# Side-chain substitutions in a minibinder against a halobacterial UspA-like protein

## The target surface

The target was a UspA-like universal stress protein from Halobacteria, and the starting design was a helical minibinder of 77 residues. It covered a largely hydrophobic stretch of the target's helices, along with neighbouring loops and an acidic patch. Every structure and binding outcome reported here was computed rather than measured.

Target sequence: MYQRILLPTDGSESAHAALDHALDIARQYDAELHVLHVVSAAYAEGGPGHATAVEALEEHGEETFERIRERTEALDVETACEQRHGEPHAVIVEYADDADCDLTVMGTHGRTGLQRYLLGSVTEKVVRTSDVPVLTVRHGGSGE

Starting binder: SEEEEEAEEELIELIELMAELEEEFKSGKISKNDAIAILVQIFDPGAAIMKKLPRDNPYVNLFHKKHLKLLLFIMSQ

This is the structural model for those sequences.
Amino acid sequence: MYQRILLPTDGSESAHAALDHALDIARQYDAELHVLHVVSAAYAEGGPGHATAVEALEEHGEETFERIRERTEALDVETACEQRHGEPHAVIVEYADDADCDLTVMGTHGRTGLQRYLLGSVTEKVVRTSDVPVLTVRHGGSGE
Amino acid sequence: SEEEEEAEEELIELIELMAELEEEFKSGKISKNDAIAILVQIFDPGAAIMKKLPRDNPYVNLFHKKHLKLLLFIMSQ
């Protein structure tokens, strides 16, 4: 049923919880996993230090890809890791079309103390605008 | 102007939120990877607010400095 599965990630615990589900589906359908990290274009409009922030976030994305590749190689799941820049929800929807992904698997943000002040959810926007099914995975990371 | 004062107040709230994030990260209440994700989430609304202000506004400068310093601090841990 699925041939190419998109897993957008920001490196968070909820994004990593979604990886478990994406890998299970990819193995069941012998599908290719596409891991996407988006660096927000808002940083490109920043002041003098923004190039340093972009480099730090790109490095963070590569560290995230390394952790994911350890899992995907151990499970023999064909995987592509891609980093792009732009408006996160738009890039995610565009990538799914560009790479012919037929499922998007995303983590949801839990209600943590600090996050309750900020969220316009990238996940919510993707669900609203995606042309392919979106599987949302809730991470039970609130713990305490 | 009134619009600029409102934008400055909103930006100050985000600056205070970054200080709270730093405290929670240092105390171990938030993991490194979650702290980075939250800090990135703070930047997008901050960028939208800053568009309502002159580039040389002192709170615009403060937001950029604090955001970058905190990002690099968290990354180094």
């Amino acid at each position: 049923m699925y041939q190419r599965i998109l897993l957008p990630t920001d490196g968070s615990e909820s994004a990593h919880a979604a990886l478990d589900h994406a890998l299970d589906i990819a193995r069941q359908y012998d599908a290719e996993l596409h891991v996407l990290h988006v660096v927000s274009a808002a940083y490109a409009e920043g002041g003098p230090g923004h190039a340093t922030a972009v480099e730090a976030l790109e490095e963070h994305g590569e560290e995230t890809f390394e952790r994911i590749r350890e899992r995907t190689e151990a499970l023999d799941v064909e995987t592509a890791c891609e980093q792009r820049h732009g408006e996160p929800h738009a890039v995610i929807v565009e990538y799914a079309d560009d790479a012919d992904c037929d499922l998007t698997v995303m983590g949801t943000h839990g209600r943590t103390g600090l996050q309750r002040y900020l969220l316009g959810s990238v996940t919510e926007k993707v669900v609203r605008t995606s042309d392919v099914p979106v599987l949302t995975v809730r991470h039970g990371g609130s713990g305490e | 102007s009134e619009e600029e004062e409102e934008a400055e107040e909103e930006l100050i709230e985000l600056i205070e939120l970054m200080a709270e994030l730093e405290e929670e990260f240092k105390s171990g209440k938030i993991s490194k990877n979650d702290a980075i994700a939250i800090l990135v989430q703070i930047f997008d609304p901050g960028a939208a607010i800053m568009k309502k202000l002159p580039r040389d506004n002192p709170y615009v400068n403060l937001f950029h400095k604090k955001h970058l310093k905190l990002l690099l601090f968290i990354m180094s841990q």

The binder's first helix lay against target L114 and Y117. Its second ran from target E13 past L118 to S40 and Y43, and its third followed the target helix bearing T52, A53, A56, L57 and H60. All substitutions were made in the binder, and each trial was compared with its parent, the best design up to that point.

## The middle of helix 2 and the flank of helix 1

Trial 1 combined A37→N with V40→I, and predicted affinity fell sharply. In the parent, binder A37 had grazed target D10 and S12, while V40 had rested against target Y43 and L57. The variant could not be placed reliably on the target, so its contacts were unknown. Both side chains had grown, which suggested crowding, but their effects could not be separated.

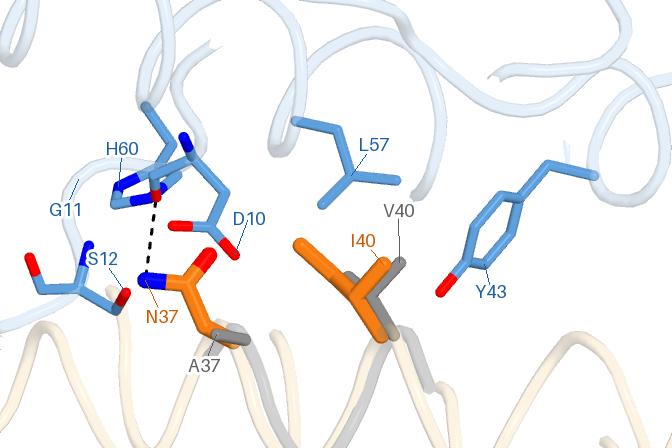
A37→N and V40→I with target D10, G11, S12, Y43, L57 and H60, with old side chains in gray, new ones in orange and target residues in blue. Only one of the repeated predictions is pictured each time, with dashes for its possible hydrogen bonds; the description keeps to bonds found in a majority of the models.

Trial 2 made E20→D, and modelled binding showed no real departure from the parent's. The glutamate in helix 1 had leaned on target L114, which the shorter aspartate only brushed. That contact appeared to contribute little, and the parent was retained.

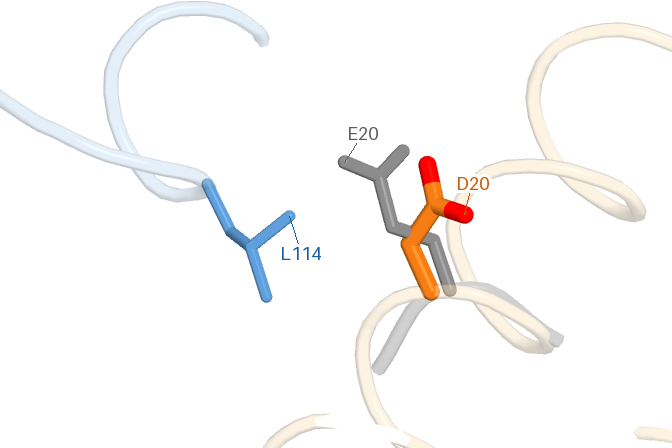
E20→D beside target L114.

## Around the target's D10–E13 segment

Trial 3 paired D34→K with I42→V, and binding was expected to be much weaker than the parent's. Binder D34 had hydrogen-bonded to the backbone of target E13, despite lying near that residue's negative charge. Lysine lost the bond and formed no salt bridge in return, making only glancing contact with target S12, E13 and Q115. Valine also gave up the contact that I42 had made with target L118. Either loss could have mattered, and a new hydrogen bond from binder S31 to target E13 did not make up for them.

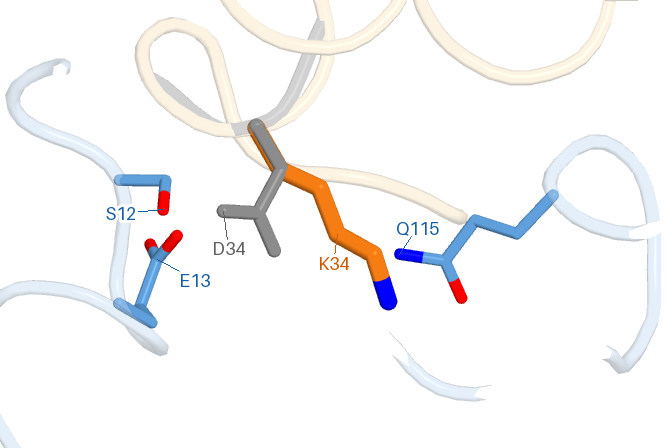
D34→K with target S12, E13 and Q115.

In trial 4, which paired L14→D with D34→K, the predicted bond with the target was far weaker than in the parent. Lysine again lacked the backbone hydrogen bond and merely skimmed target S12 and E13. Binder position 14 had no persistent target contact before or after, although aspartate could have destabilised helix 1. The lysine shared by trials 3 and 4 was a plausible cause of both declines, but it was not tested alone.

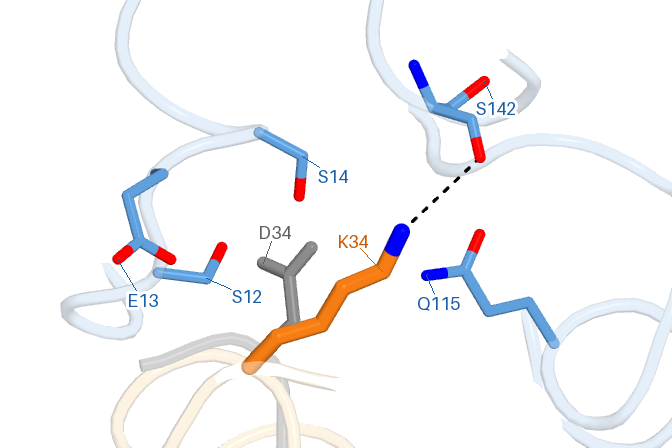
D34→K with target S12, E13, S14, Q115 and S142.

Trial 5 introduced A37→E, and predicted affinity dropped steeply. Unlike the small alanine, glutamate pressed against target D10, S12 and H109 and hydrogen-bonded to the latter two. It also brought a negative charge close to target D10. Repulsion and added bulk probably outweighed the new bonds.

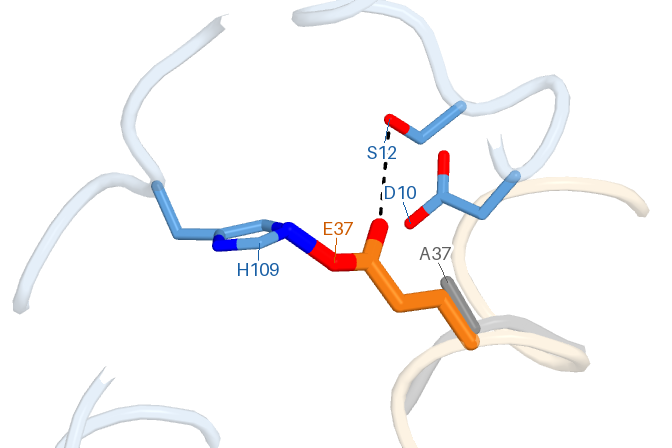
A37→E with target D10, S12 and H109.

Trial 6, N33→L, gave a decline in modelled binding. Asparagine, near the start of helix 2, had sat lightly against target G11, S12, H60 and R67. Leucine made firmer contact with target S12, E13 and R67, but these polar and charged residues were presumably poor partners for a bulky hydrocarbon.

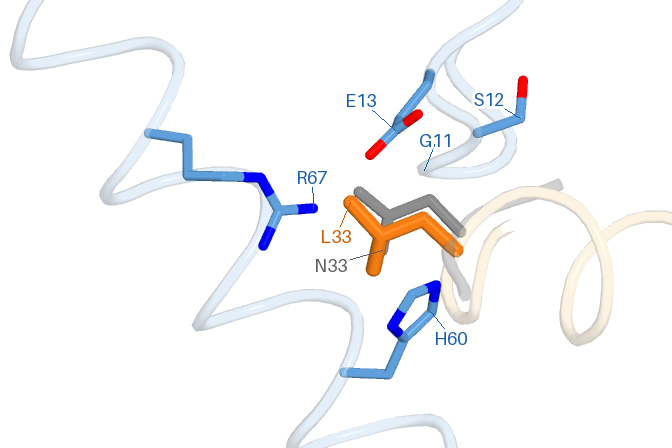
N33→L with target G11, S12, E13, H60 and R67.

## Acidic binder positions and the Y117 patch

With E24→R in trial 7, expected binding was on par with the parent's. Both glutamate and arginine lay against target L114. Since the charge reversal made little difference, the contact probably depended on the aliphatic stem common to both side chains. The substitution was not kept.

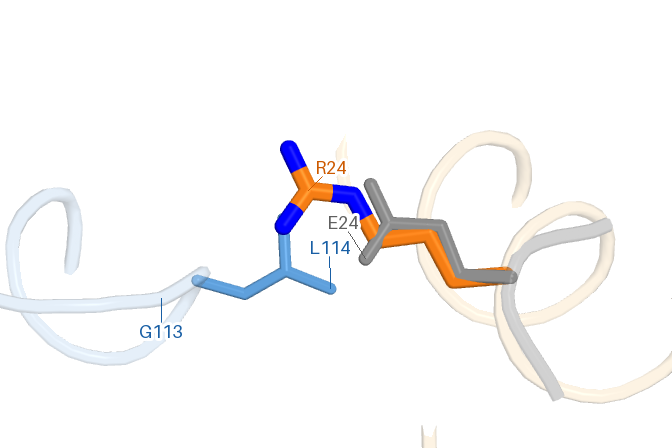
E24→R beside target G113 and L114.

For D34→E in trial 8, the computed bond with the target was about as strong as in the parent. Glutamate preserved the hydrogen bond to the backbone of target E13, as well as the nearby like charge. It added hydrogen bonds to target H109 and Q115, and binder S31 bonded to target E13, with no net benefit. This fitted the idea that keeping the backbone bond mattered more than avoiding the like charge. Aspartate stayed in place.

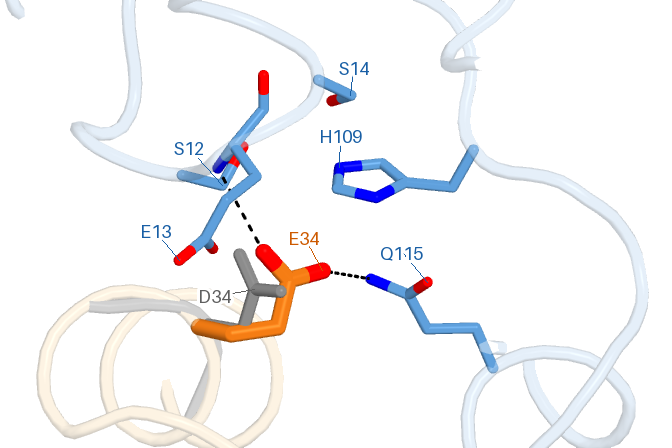
D34→E with target S12, E13, S14, H109 and Q115.

Trial 9 combined L17→M with D44→E, and predicted affinity rose. Binder L17 had contacted target L114 and Y117, whereas the more flexible methionine contacted Y117 and L118. Glutamate retained the hydrogen bond that D44 had made to target S40, although it approached the like charge of target E87. Binder H64 lost its contact with target G46. A better hydrophobic fit or a more comfortable reach to S40 could have explained the gain, but neither substitution was isolated. Both were carried into the new parent.

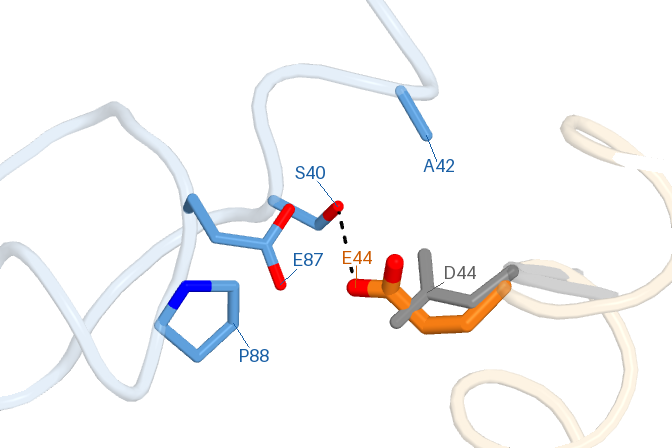
D44→E with target S40, A42, E87 and P88.

## Along the target's T52–H60 helix

Trial 10 made L71→F, and modelled binding declined from the parent's level. Leucine in helix 3 had fitted against target A53 and L57, and phenylalanine additionally reached A56. However, binder L68 lost contact with target A53, and binder L72 with target T52. The rigid ring may have propped the helices apart at its neighbours' expense.

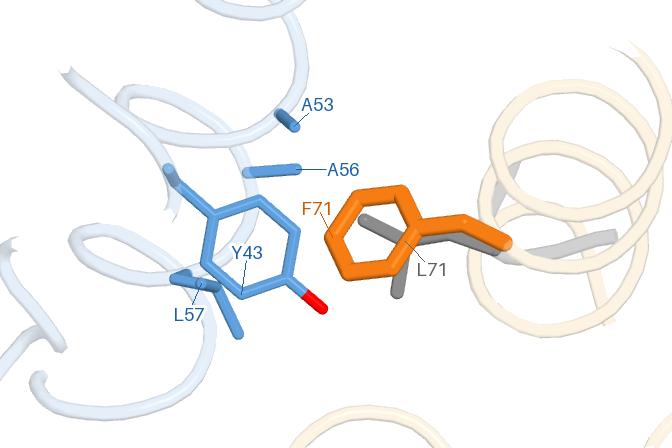
L71→F with target Y43, A53, A56 and L57.

With N33→G in trial 11, binding was expected to be stronger than the parent's. In this parent, asparagine had rested on target H60, while glycine only grazed target D10, G11, S12 and H60. Nearby, binder I30 gained contact with target L114, and binder S31 settled against target E13 with a hydrogen bond. Contacts from binder M17 to target L118 and from I38 to target Q115 disappeared, as did a hydrogen bond from Q41 to target H109. Removing the side chain probably let the preceding loop sit closer, consistent with the predicted penalty for leucine here. This variant became the parent.

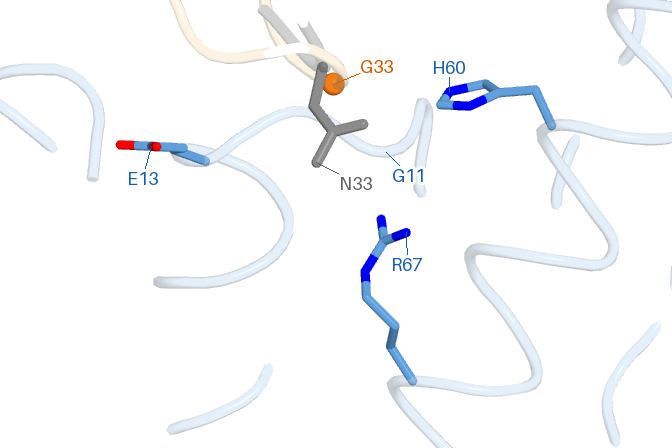
N33→G with target G11, E13, H60 and R67.

In trial 12, V40→I alone gave a weaker predicted bond with the target. Isoleucine contacted target Y43 and L57 just as valine had, but other contacts shifted. Binder I30 left target L114, A37 left target D10, and I38 moved from target L118 to Q115. The extra carbon seemed to displace helix 2, which may also have contributed to the larger decline in trial 1.

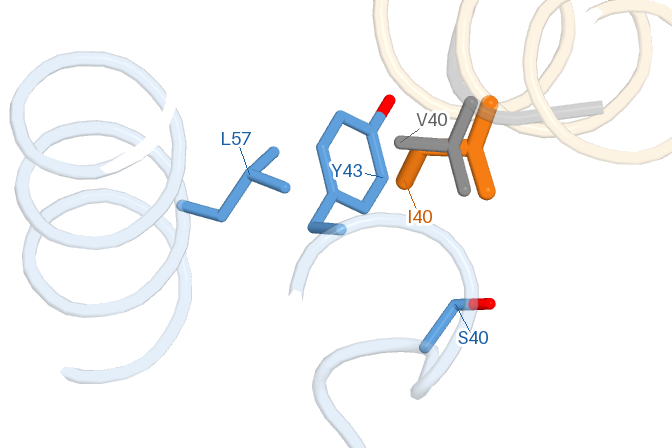
V40→I with target S40, Y43 and L57.

## The L114–Y117 flank and the Y43–L57 patch

Trial 13 paired E24→D with L62→M, and predicted affinity stayed about the same. Aspartate exchanged the contact with target L114 for a salt bridge to target R116 and a hydrogen bond to Y117. The backbones of binder E20 and L21 also bonded to target Y117, and binder M17 reached target L119. In return, binder E20 and L21 left target L114, and I38 left target L118. Binder position 62 had no lasting target contact with either side chain. Polar gains apparently balanced hydrophobic losses, and neither substitution was kept.

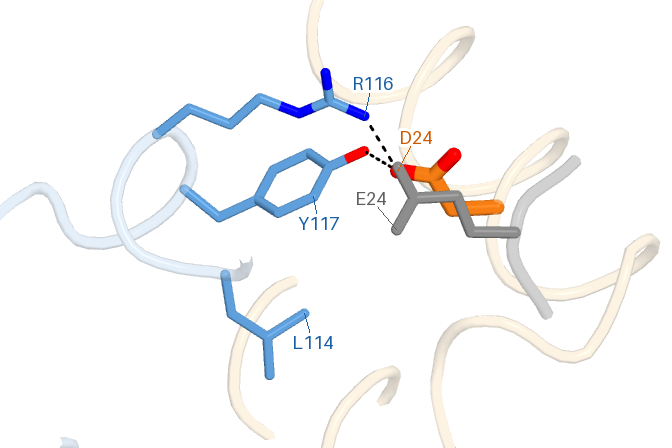
E24→D with target L114, R116 and Y117.

Trial 14, L21→Y, produced no appreciable change in modelled binding. Leucine had lain against target L114, whereas tyrosine only brushed target R111 and G113. Binder E20 and I30 also left target L114, and I38 left target L118. The binder's own E13 gained a salt bridge to target R116 and a hydrogen bond to target Y117, which binder L14 now touched as well. This flank seemed to allow alternative arrangements of similar value, and the parent was retained.

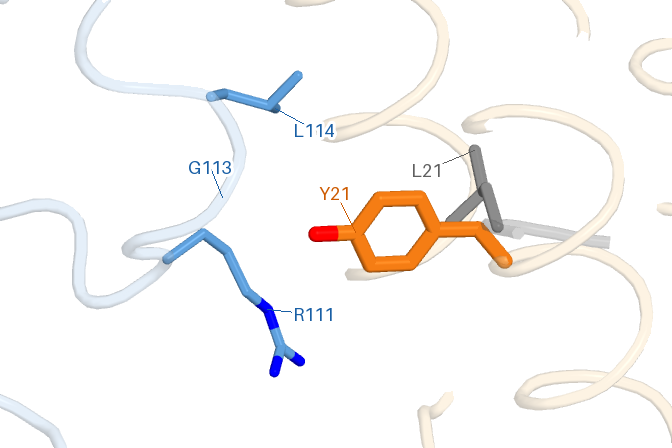
L21→Y with target R111, G113 and L114.

For V40→A with A47→S in trial 15, binding was expected to be weaker than the parent's. Alanine lost target L57 and scarcely reached Y43. At binder position 47, serine replaced a faint contact with target A42 by a hydrogen bond to target E45. Binder E44 came near the like charge of target E87, and S31 sat less closely against target E13. The lost hydrophobic contact was a likely cause, though this trial could not separate the substitutions.

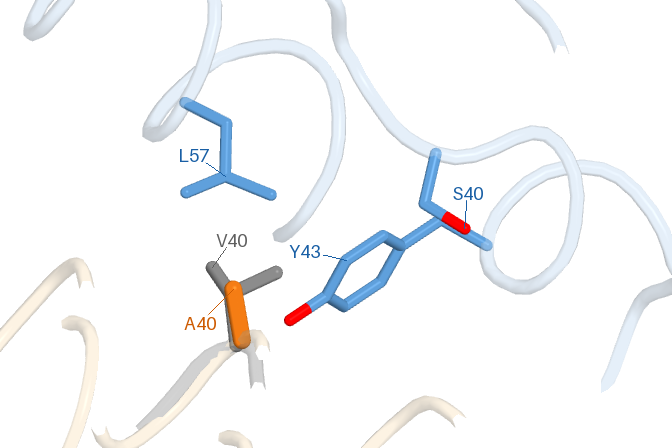
V40→A with target S40, Y43 and L57.

With E24→D alone in trial 16, the computed bond with the target was about as strong as in the parent. The salt bridge to target R116 and hydrogen bonds to Y117 reappeared, along with the same losses at target L114 and L118. The aspartate was therefore enough to produce the rearrangement of trial 13, and L62→M had made no evident difference. Glutamate was retained.

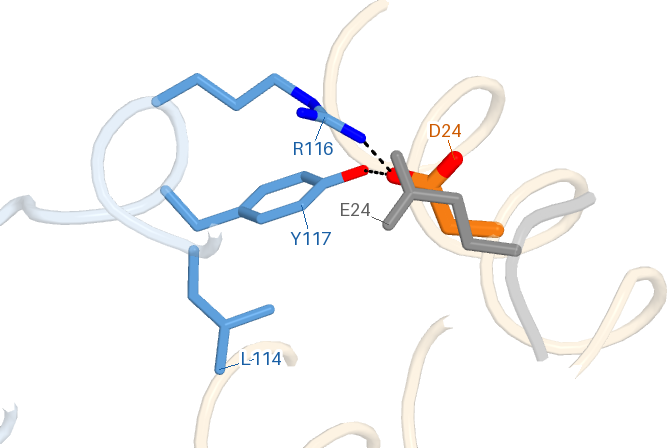
E24→D with target L114, R116 and Y117.

Trial 17 tested V40→A alone, and predicted affinity went down. Alanine again lost target L57 and kept only slight contact with Y43. Binder I30, I38 and Q41 lost contact with target L114, L118 and Y117, respectively, while I38 met target Q115 and E44 neared target E87. The decline thus did not require A47→S. Since both a smaller and a larger side chain fared worse, valine appeared to set the spacing of helix 2 against the target.

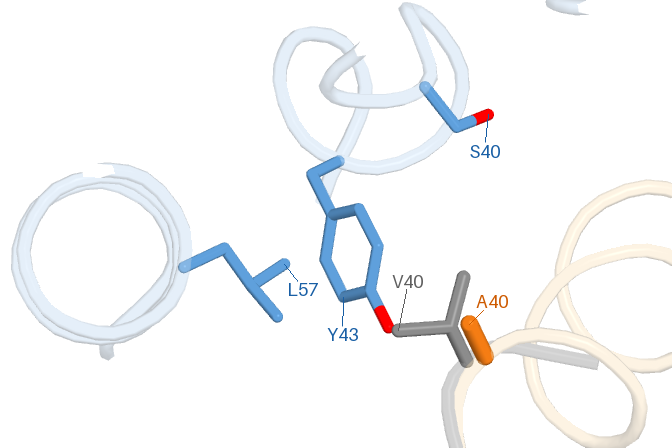
V40→A with target S40, Y43 and L57.

## The complete interface

The best design was the trial 11 variant, carrying L17→M, N33→G and D44→E. It was predicted to bind far better than the starting design, and its interface was modelled with confidence.

Final binder: SEEEEEAEEELIELIEMMAELEEEFKSGKISKGDAIAILVQIFEPGAAIMKKLPRDNPYVNLFHKKHLKLLLFIMSQ

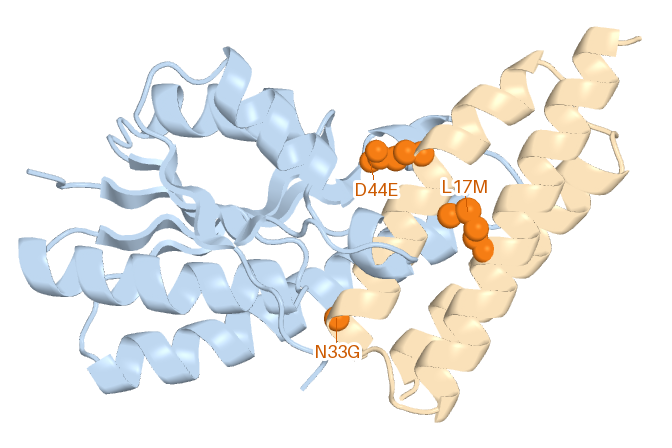
The whole final complex, with the target in pale blue, the binder in pale orange and side chains that differ from the start as orange spheres.

## What the predictions favored

The predictions favored closely sized hydrophobic side chains at the centre of the interface. Binder position 40 suited valine against target Y43 and L57, and position 71 suited leucine rather than phenylalanine against target A53, A56 and L57. Binder F43, H67, L68, L72 and M75 completed this surface, and I38 met target L114 and L118, although none of these was varied.

Near target D10–E13, the models preferred glycine at binder position 33, alanine at 37, and aspartate or glutamate at 34 to hydrogen-bond with the target backbone. Methionine at 17, against target Y117, and glutamate at 44, bonded to target S40, were favored as a pair. Binder positions 20, 21 and 24 tolerated the changes tried, but new salt bridges on that flank brought no predicted gain.

The changes to avoid were added bulk at positions 33 and 71, a larger or smaller side chain at 40, an acid at 37 beside target D10, and probably lysine at 34. Additional contacts often failed to improve predicted binding when they displaced existing ones or placed unsuitable chemistry against the target.